Fitting a nanobody to an ArsR family transcriptional regulator

The site on this ArsR family transcriptional regulator posed a problem of mixed chemistry. Its helices placed a glutamate beside tyrosine and aliphatic side chains, while the neighboring strands carried several arginines. Covering nonpolar surface is generally favorable, but covering a charge strips away water that must be replaced by other partners. A binder had to manage both within a small area.

Target sequence: MESDRTLSALGNDYNPDILRAADEPHSAQEFSEMLDIPIATCYRRIEELTSAGLLELHDRVLSDEHRRTNVYRREVDEILIRFDGQECNIQITERPEVKNKLDDVWRQIARD

Starting nanobody: EVQLVESGGGLVQAGGSLRLSCVASGITISDHQMAWYRQPPGNERDWVATIVDDETFYADSVKGRFTVSRDNAKNTLYLQMNSLEPEDTATYYCWDLLHKIWGQGTLVTVSS

Folding the sequences together gives this model.
């Protein structure tokens, strides 16, 4: 079930492009503009990728006039797809915690 | 314990309407990105609609017929389904993107 969800997500239009662009956190609107994808499609793909464990809600940031906007980041570094007969096994290597990556500057005591 | 509990499913004739509820406990869902998904018999789980802040987005197959809404005072997500078609037959799940949790699902059967 989860393996099928991951394969299906990787095979859908735009999802590989979103995963590549999500090396840094971006909003759905930013993905739409960067990748020339309709905003409703971006939300659909974000839902697919997040439910498959490939994308994460990274933060909620304030825009002008105090509107909150979600930003999403790729959750994985590596996806290993292994076929064994008619079975498919997927192993995901998650990225280091984003807080640690954002905090390796001077704002807090380093914890890496 | 954090839970999402869907209800309101049942048997309805084509052209009819149903309103699904998803009650959250252990979390507050105001401002969360929430979604409805559905799983037709023998098929994969498909995205139906997303609500984020005060914006809503819908799959093409349900646009104009389904409306997602949220009542923050009741900590409840709703899906109003109108003009139901047999193709809408599925188990409907709510999803909270922030906590990455699914509800248990509620079955909707649309008969001709």
């Amino acid at each position: 079930m989860e393996s099928d969800r991951t394969l299906s997500a990787l095979g859908n239009d735009y999802n590989p492009d979103i995963l590549r662009a999500a090396d840094e956190p971006h909003s759905a609107q930013e993905f739409s503009e960067m990748l020339d994808i309709p905003i409703a499609t971006c939300y659909r793909r974000i839902e697919e990728l997040t439910s498959a464990g490939l994308l994460e809600l990274h933060d909620r940031v304030l825009s002008d006039e105090h509107r909150r906007t979600n930003v999403y980041r790729r959750e994985v570094d590596e996806i290993l797809i292994r076929f064994d007969g008619q079975e498919c096994n997927i192993q995901i290597t998650e990225r280091p915690e984003v807080k640690n990556k954002l905090d390796d500057v001077w704002r807090q005591i380093a914890r890496d | 314990e954090v839970q999402l509990v869907e209800s309101g499913g049942g048997l309805v004739q084509a052209g009819g309407s149903l309103r699904l509820s998803c009650v959250a406990s252990g979390i507050t869902i105001s401002d969360h990105q929430m979604a409805w998904y559905r799983q037709p018999p023998g098929n994969e789980r498909d995205w139906v609609a997303t609500i984020v802040d005060d914006e809503t987005f819908y799959a093409d197959s349900v646009k104009g017929r389904f409306t997602v809404s949220r009542d923050n005072a009741k900590n409840t997500l709703y899906l109003q389904m109108n003009s139901l078609e047999p193709e809408d037959t599925a188990t409907y799940y709510c999803w909270d993107l922030l906590h990455k949790i699914w509800g248990q699902g509620t079955l909707v059967t649309v008969s001709s």

Positions are numbered sequentially along each chain, not by an antibody convention. All structures and outcomes were computed from models of the complex, and none was measured.

At the start, the binder's Q33, T50 and W95 hydrogen-bonded to the target's E47. Binder V52 and F57 lay against target Y43, binder D53 formed a salt bridge with target R60, and binder L97 and L98 covered target L57. Each round made substitutions in the working design, the best so far, and was compared with it.

Round 1. Changing H to Y at position 99, in CDR3, improved predicted binding. The histidine had made no steady contact, whereas the tyrosine grazed the target's A110. The larger ring may have reached that helix more easily, although so light a touch explained little. Y99 entered the working design.

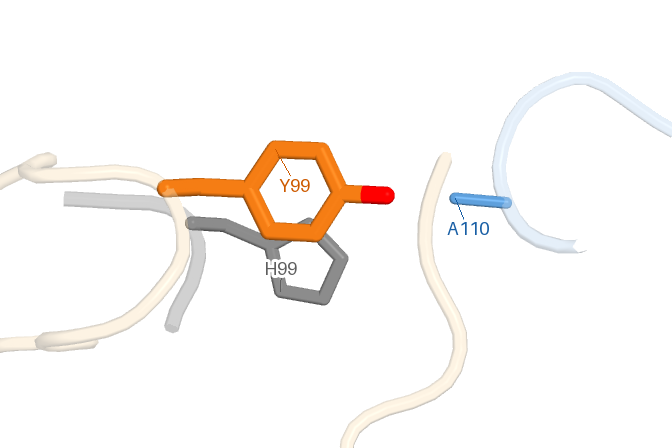
H to Y at position 99 near target A110, with the old side chain gray, the new one orange and target residues blue. Throughout, dashed lines are the polar contacts of just the one model drawn; the text counts only contacts that most of the models share.

Round 2. F to R at position 57, in CDR2, together with L to G at position 98, in CDR3, sharply reduced predicted binding. In the working design, F57 had rested on the target's I39, A40 and Y43, and L98 on the target's W106. The variant could not be placed with confidence and was dropped. Either a charge on a nonpolar patch or the loss of the leucine side chain could have been responsible.

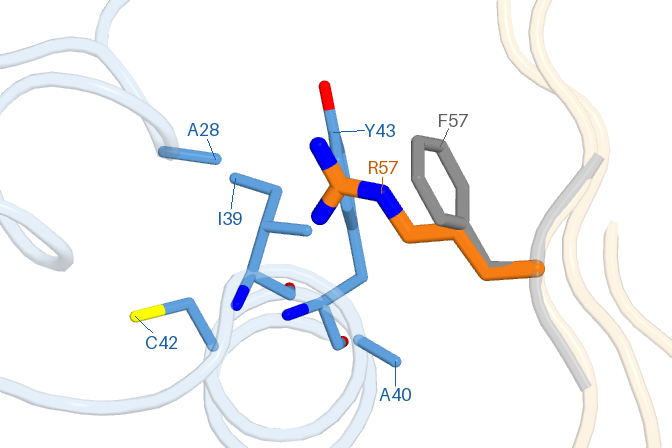
F to R at position 57, laid onto the earlier pose, near target I39, A40 and Y43.

Round 3. A variant with L to K at position 97 and L to G at position 98 was expected to be a much weaker binder. These CDR3 leucines had covered the target's T50, L57 and W106, and without them no reliable pose emerged. Lysine and glycine probably replaced that nonpolar cover poorly, but their effects could not be separated. Both leucines stayed.

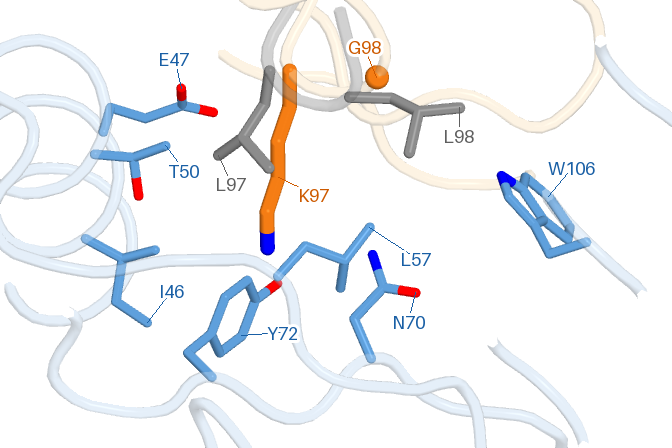
L to K at position 97 and L to G at position 98, laid onto the earlier pose, near target T50, L57 and W106.

Round 4. V to T at position 52, in CDR2, was expected to hurt badly. The valine had leaned on the target's Y43, and with threonine the binding arrangement became uncertain. The two side chains have nearly the same shape, with a hydroxyl replacing a methyl, so the result suggested that this spot needed nonpolar character. V52 was retained.

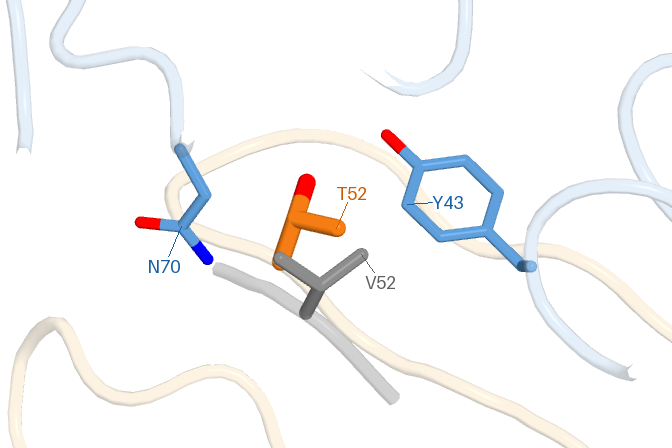
V to T at position 52 beside target Y43 and N70.

Round 5. Predicted binding fell steeply with D to L at position 31, in CDR1, and D to E at position 53, in CDR2. D31 had only brushed the target's R60, and the leucine brushed both R60 and R68. The glutamate preserved the salt bridge to R60 and also packed against it. These contacts did not account for the loss, though removing an acid near arginines may have contributed. Neither substitution was kept.

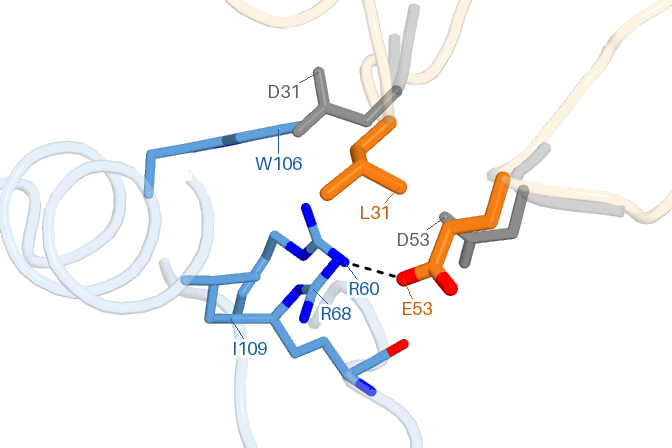
D to L at position 31 and D to E at position 53 near target R60 and R68.

Round 6. With Y to K at position 99, predicted binding was essentially unchanged. The lysine made no steady contact, so the tyrosine's light touch on the target's A110 seemed dispensable. The working design kept Y99.

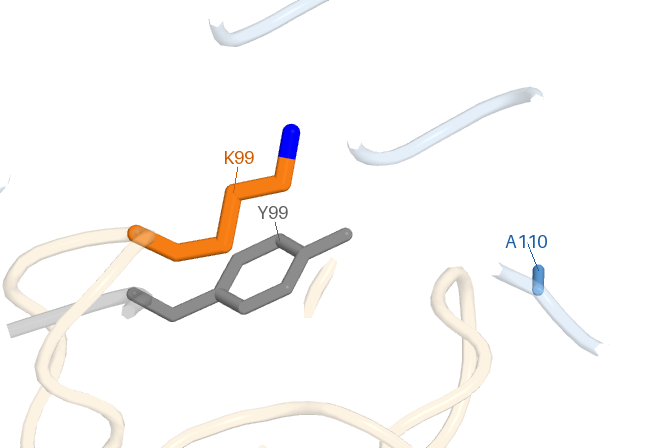
Y to K at position 99 near target A110.

Round 7. Substituting Y to R at position 99 reduced predicted binding. Arginine grazed the target's A110 as tyrosine had, and the binder's framework Y37 gained a hydrogen bond to the target's E47. The contacts offered no reason for the decline, and positive charge alone was a poor explanation because lysine had been tolerated. The arginine was discarded.

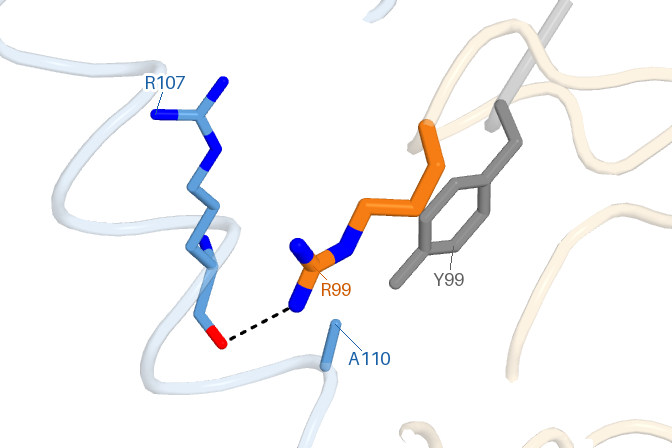
Y to R at position 99 near target R107 and A110.

Round 8. Y to F at position 99 left predicted binding about the same. Phenylalanine sat more fully against the target's A110 than tyrosine had, with no clear benefit. The hydroxyl therefore appeared unimportant, but Y99 remained in place.

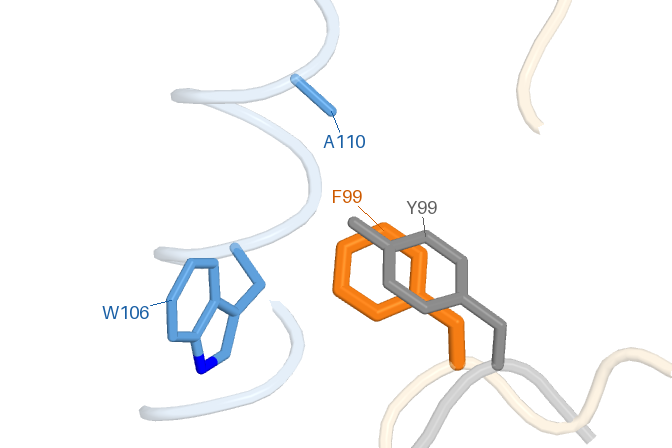
Y to F at position 99 near target W106 and A110.

Round 9. L to P at position 97 gave what was expected to be a far weaker binder. Leucine had packed against the target's T50 and L57, while the proline variant had no dependable pose. Proline has a shorter reach, lacks a backbone NH and restricts the chain, so it may have both removed packing and distorted CDR3. It was not carried forward.

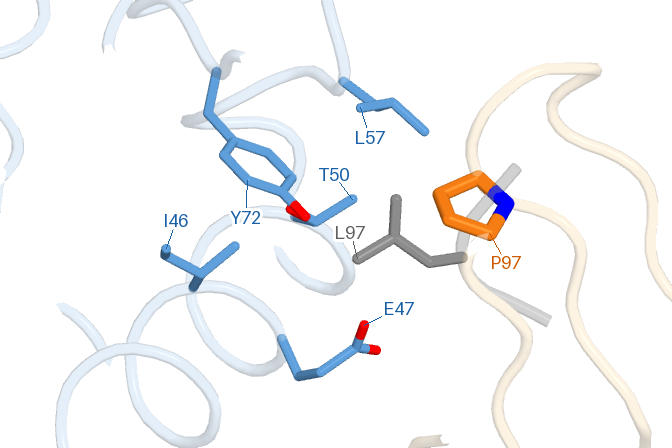
L to P at position 97 near target T50, L57 and Y72.

Round 10. Combining Q to L at position 33, in CDR1, with V to N at position 52 greatly reduced predicted binding. Q33 had hydrogen-bonded to the target's E47, N70 and Y72 and packed on its Y43 and Y72, while V52 also met Y43. The model could not settle the variant on the target. Leucine could not make those hydrogen bonds, and asparagine put a polar group where threonine had already fared poorly, so either might have sufficed. The pair was rejected.

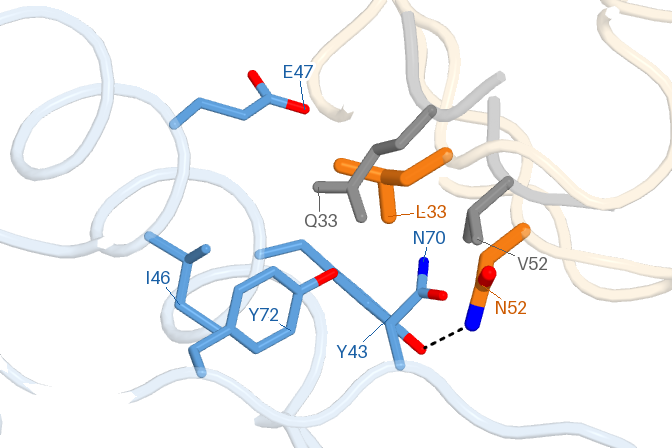
Q to L at position 33 and V to N at position 52 near target Y43, E47, N70 and Y72.

Round 11. L to F at position 98 made no appreciable difference to predicted binding. Leucine had lain on the target's W106, whereas phenylalanine lay on the target's L57, R60 and N70. One packing surface had apparently been traded for another of similar value, and L98 was kept.

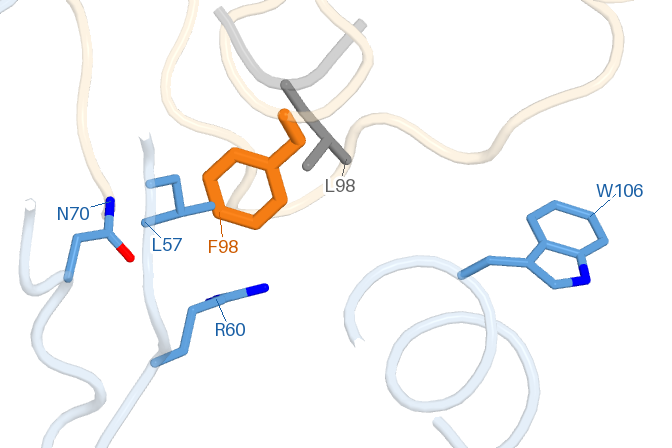
L to F at position 98 among target L57, R60, N70 and W106.

Round 12. A to T at position 35, in CDR1, along with F to L at position 57, was expected to hurt. Threonine, like alanine, only skimmed the target's E47. The new leucine met the target's Y43 and R44 but no longer covered I39 and A40, and the pose shifted. Binder D31 took over the salt bridge to target R60 from D53, other hydrogen bonds rearranged, and binder Q33 lost its packing on target Y72. The missing ring may have let the binder slide, but neither substitution was tested alone, and neither was adopted.

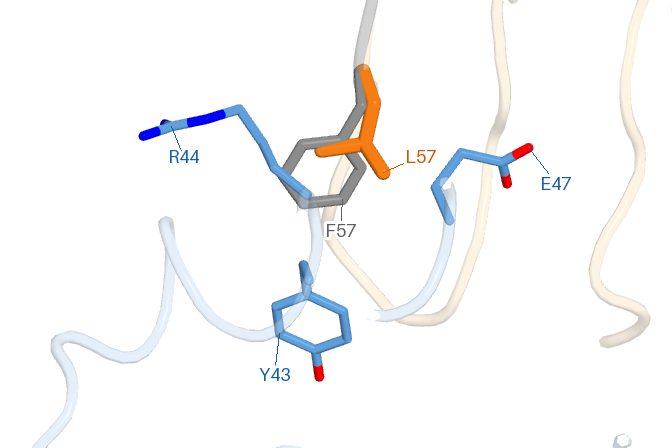
F to L at position 57, with the old binder laid onto the new pose, near target Y43, R44 and E47.

Round 13. Predicted binding dropped heavily after H to D at position 32, in CDR1, and V to F at position 52. H32 had lacked a steady partner, V52 had packed on the target's Y43, and the variant yielded no trustworthy pose. Phenylalanine may have been too bulky for the valine's space, although the new charge could also have mattered. The working design stood.

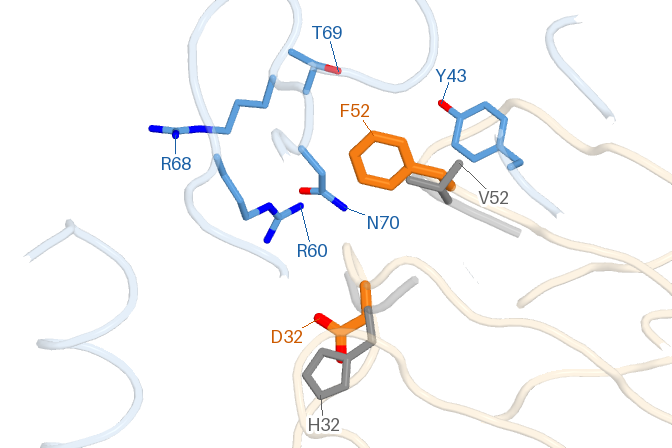
V to F at position 52 and H to D at position 32, with target Y43, R60, R68 and N70.

Round 14. T to G at position 50 and D to T at position 53, both in CDR2, were together expected to hurt severely. The binder's T50 had packed against and hydrogen-bonded to the target's E47, and D53 had paired with the target's R60. The variant's placement was unreliable, plausibly because both polar anchors were removed at once. It was set aside.

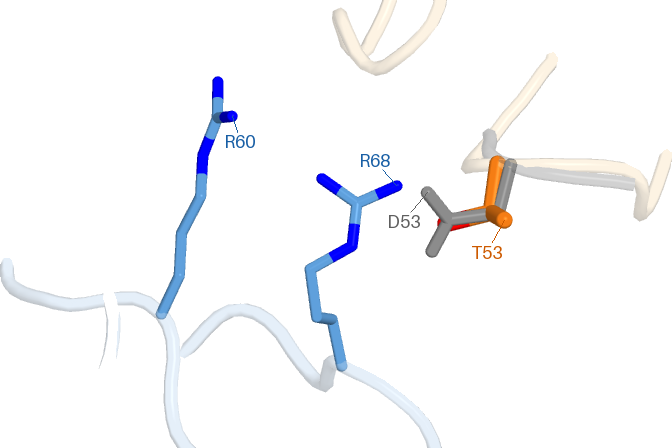
D to T at position 53 near target R60 and R68.

Round 15. H to L at position 32, paired with F to Y at position 57, greatly improved predicted binding. Position 32 still had no steady contact, and tyrosine covered the same target I39, A40 and Y43 as phenylalanine had. Elsewhere, binder Y37 and W47 gained hydrogen bonds to target E47, and binder D31 gained a backbone hydrogen bond to target R60. Binder W95 lost its bond to E47, and Q33 its packing on target Y72. A subtle reseating may explain the gain, which could not be assigned to either substitution. Both joined the working design.

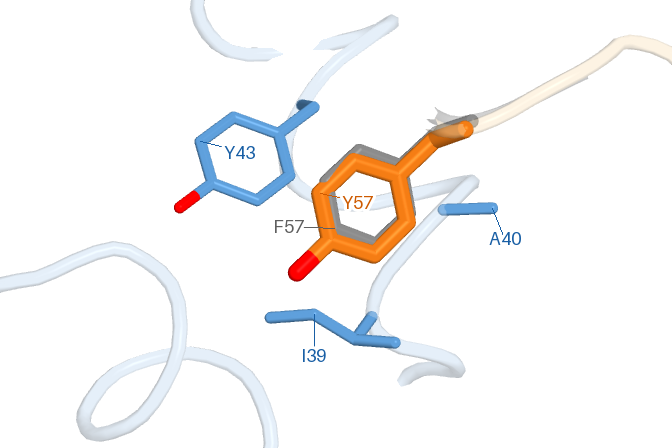
F to Y at position 57 against target I39, A40 and Y43.

Round 16. With D to Y at position 31 and L to T at position 97, the variant was expected to be a much weaker binder. Tyrosine kept the backbone bond to the target's R60, packed on R60 and R68, and added hydrogen bonds to R68 and N70. Threonine, however, only grazed the target's T50 and L57, which leucine had covered along with Y72. Binder Q33 also lost its bond to target N70. The new contacts may have failed to repay the lost nonpolar packing or the lost acid, and the pair was dropped.

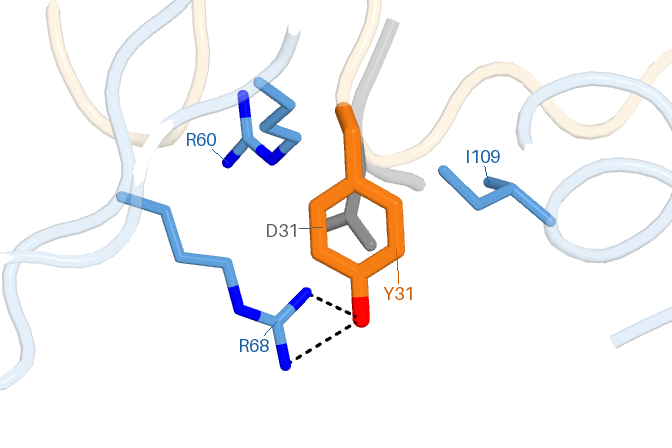
D to Y at position 31 near target R60, R68 and I109.

Round 17. D to F at position 53 with Y to F at position 58, both in CDR2, improved predicted binding. The salt bridge to the target's R60 gave way to a ring lying across R60, R68, T69 and N70. F58 lightly touched the target's A40, where tyrosine had made no steady contact. Binder T50 gained packing on target Y43, and L97 lost it on target Y72. Arginines can stack against aromatic rings, so F53 was a plausible source of the gain, though it was not isolated. Both were carried forward.

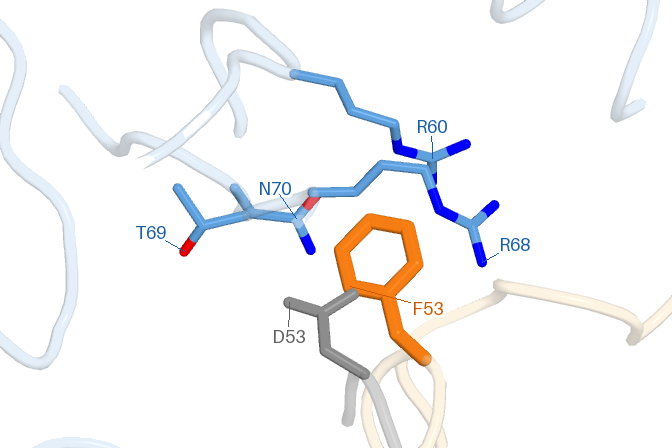
D to F at position 53 against target R60, R68, T69 and N70.

Round 18. T to Y at position 28, in CDR1, plus F to N at position 53 reduced predicted binding. Position 28 lost its faint contact with the target's I109. Asparagine hydrogen-bonded to the target's R60 and the backbone of R68 in place of the ring's broad packing, and binder D31 lost its salt bridge to R68. Exposed hydrogen bonds may have been poor compensation, although the tyrosine could have contributed. Neither change was retained.

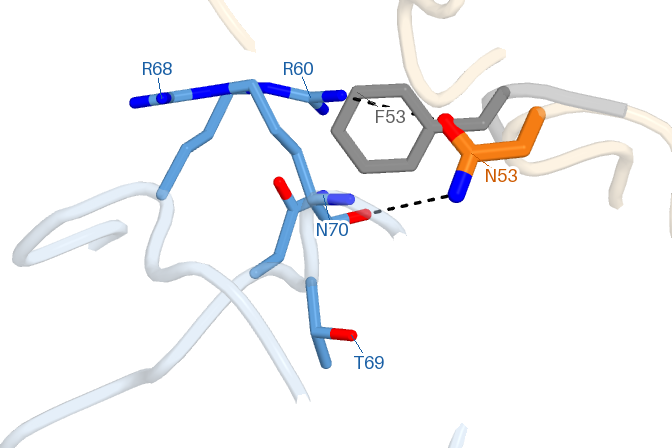
F to N at position 53 near target R60, R68, T69 and N70.

Round 19. On its own, F to K at position 53 was expected to hurt. Lysine merely skimmed the target's R68, and binder D31 lost both its backbone bond to R60 and its salt bridge to R68. Lost packing and repulsion from the arginines were likely causes. F53 stayed.

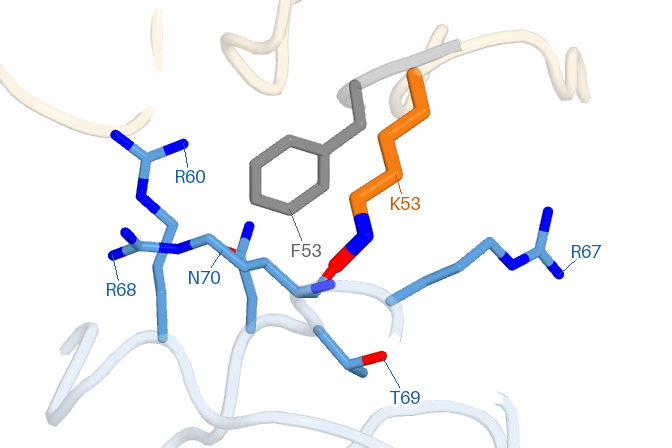
F to K at position 53 near target R60, R67 and R68.

The best design overall came from round 17 and carried L32, F53, Y57, F58 and Y99. Its interface was modelled with confidence, and it was predicted to be a much stronger binder than the starting nanobody.

Final sequence: EVQLVESGGGLVQAGGSLRLSCVASGITISDLQMAWYRQPPGNERDWVATIVFDETYFADSVKGRFTVSRDNAKNTLYLQMNSLEPEDTATYYCWDLLYKIWGQGTLVTVSS

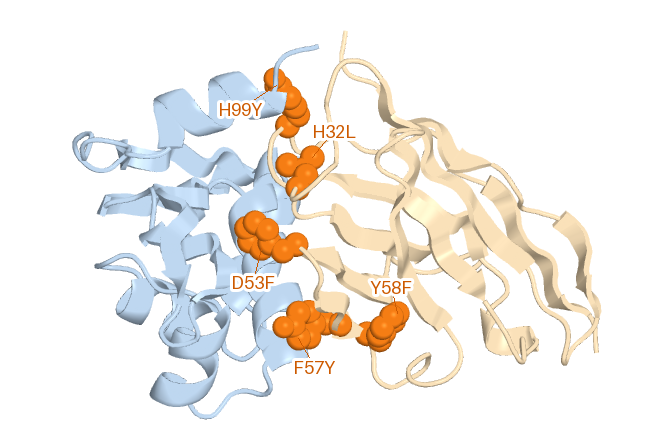
The final complex, with the target pale blue, the binder pale orange and side chains that differ from the start as orange spheres.

The predictions favored a polar center flanked by well-fitted packing. In the final model, binder Q33, Y37, W47 and T50 all hydrogen-bonded to target E47, with Q33 also reaching N70 and Y72, although none was varied alone. Around target Y43, the preference was for a small nonpolar valine at position 52 and an aromatic ring at 57. Target T50 and L57 were best served by leucine at 97, and binder L32 and L98 rested on target W106. Position 98 also accepted phenylalanine, while 99 accepted tyrosine, phenylalanine or lysine.

On the arginine-rich strands, the predictions favored phenylalanine at position 53, with the binder's acidic D31 and E55 pairing with target R68 and R67. They argued against threonine at 52, proline at 97, lysine at 53 and arginine at 99. Less certainly, since the evidence came from paired substitutions, they also discouraged bulk at 52, polar residues at 97, glycine at 98, a nonaromatic residue at 57, and removal of the hydrogen-bonding side chains facing target E47.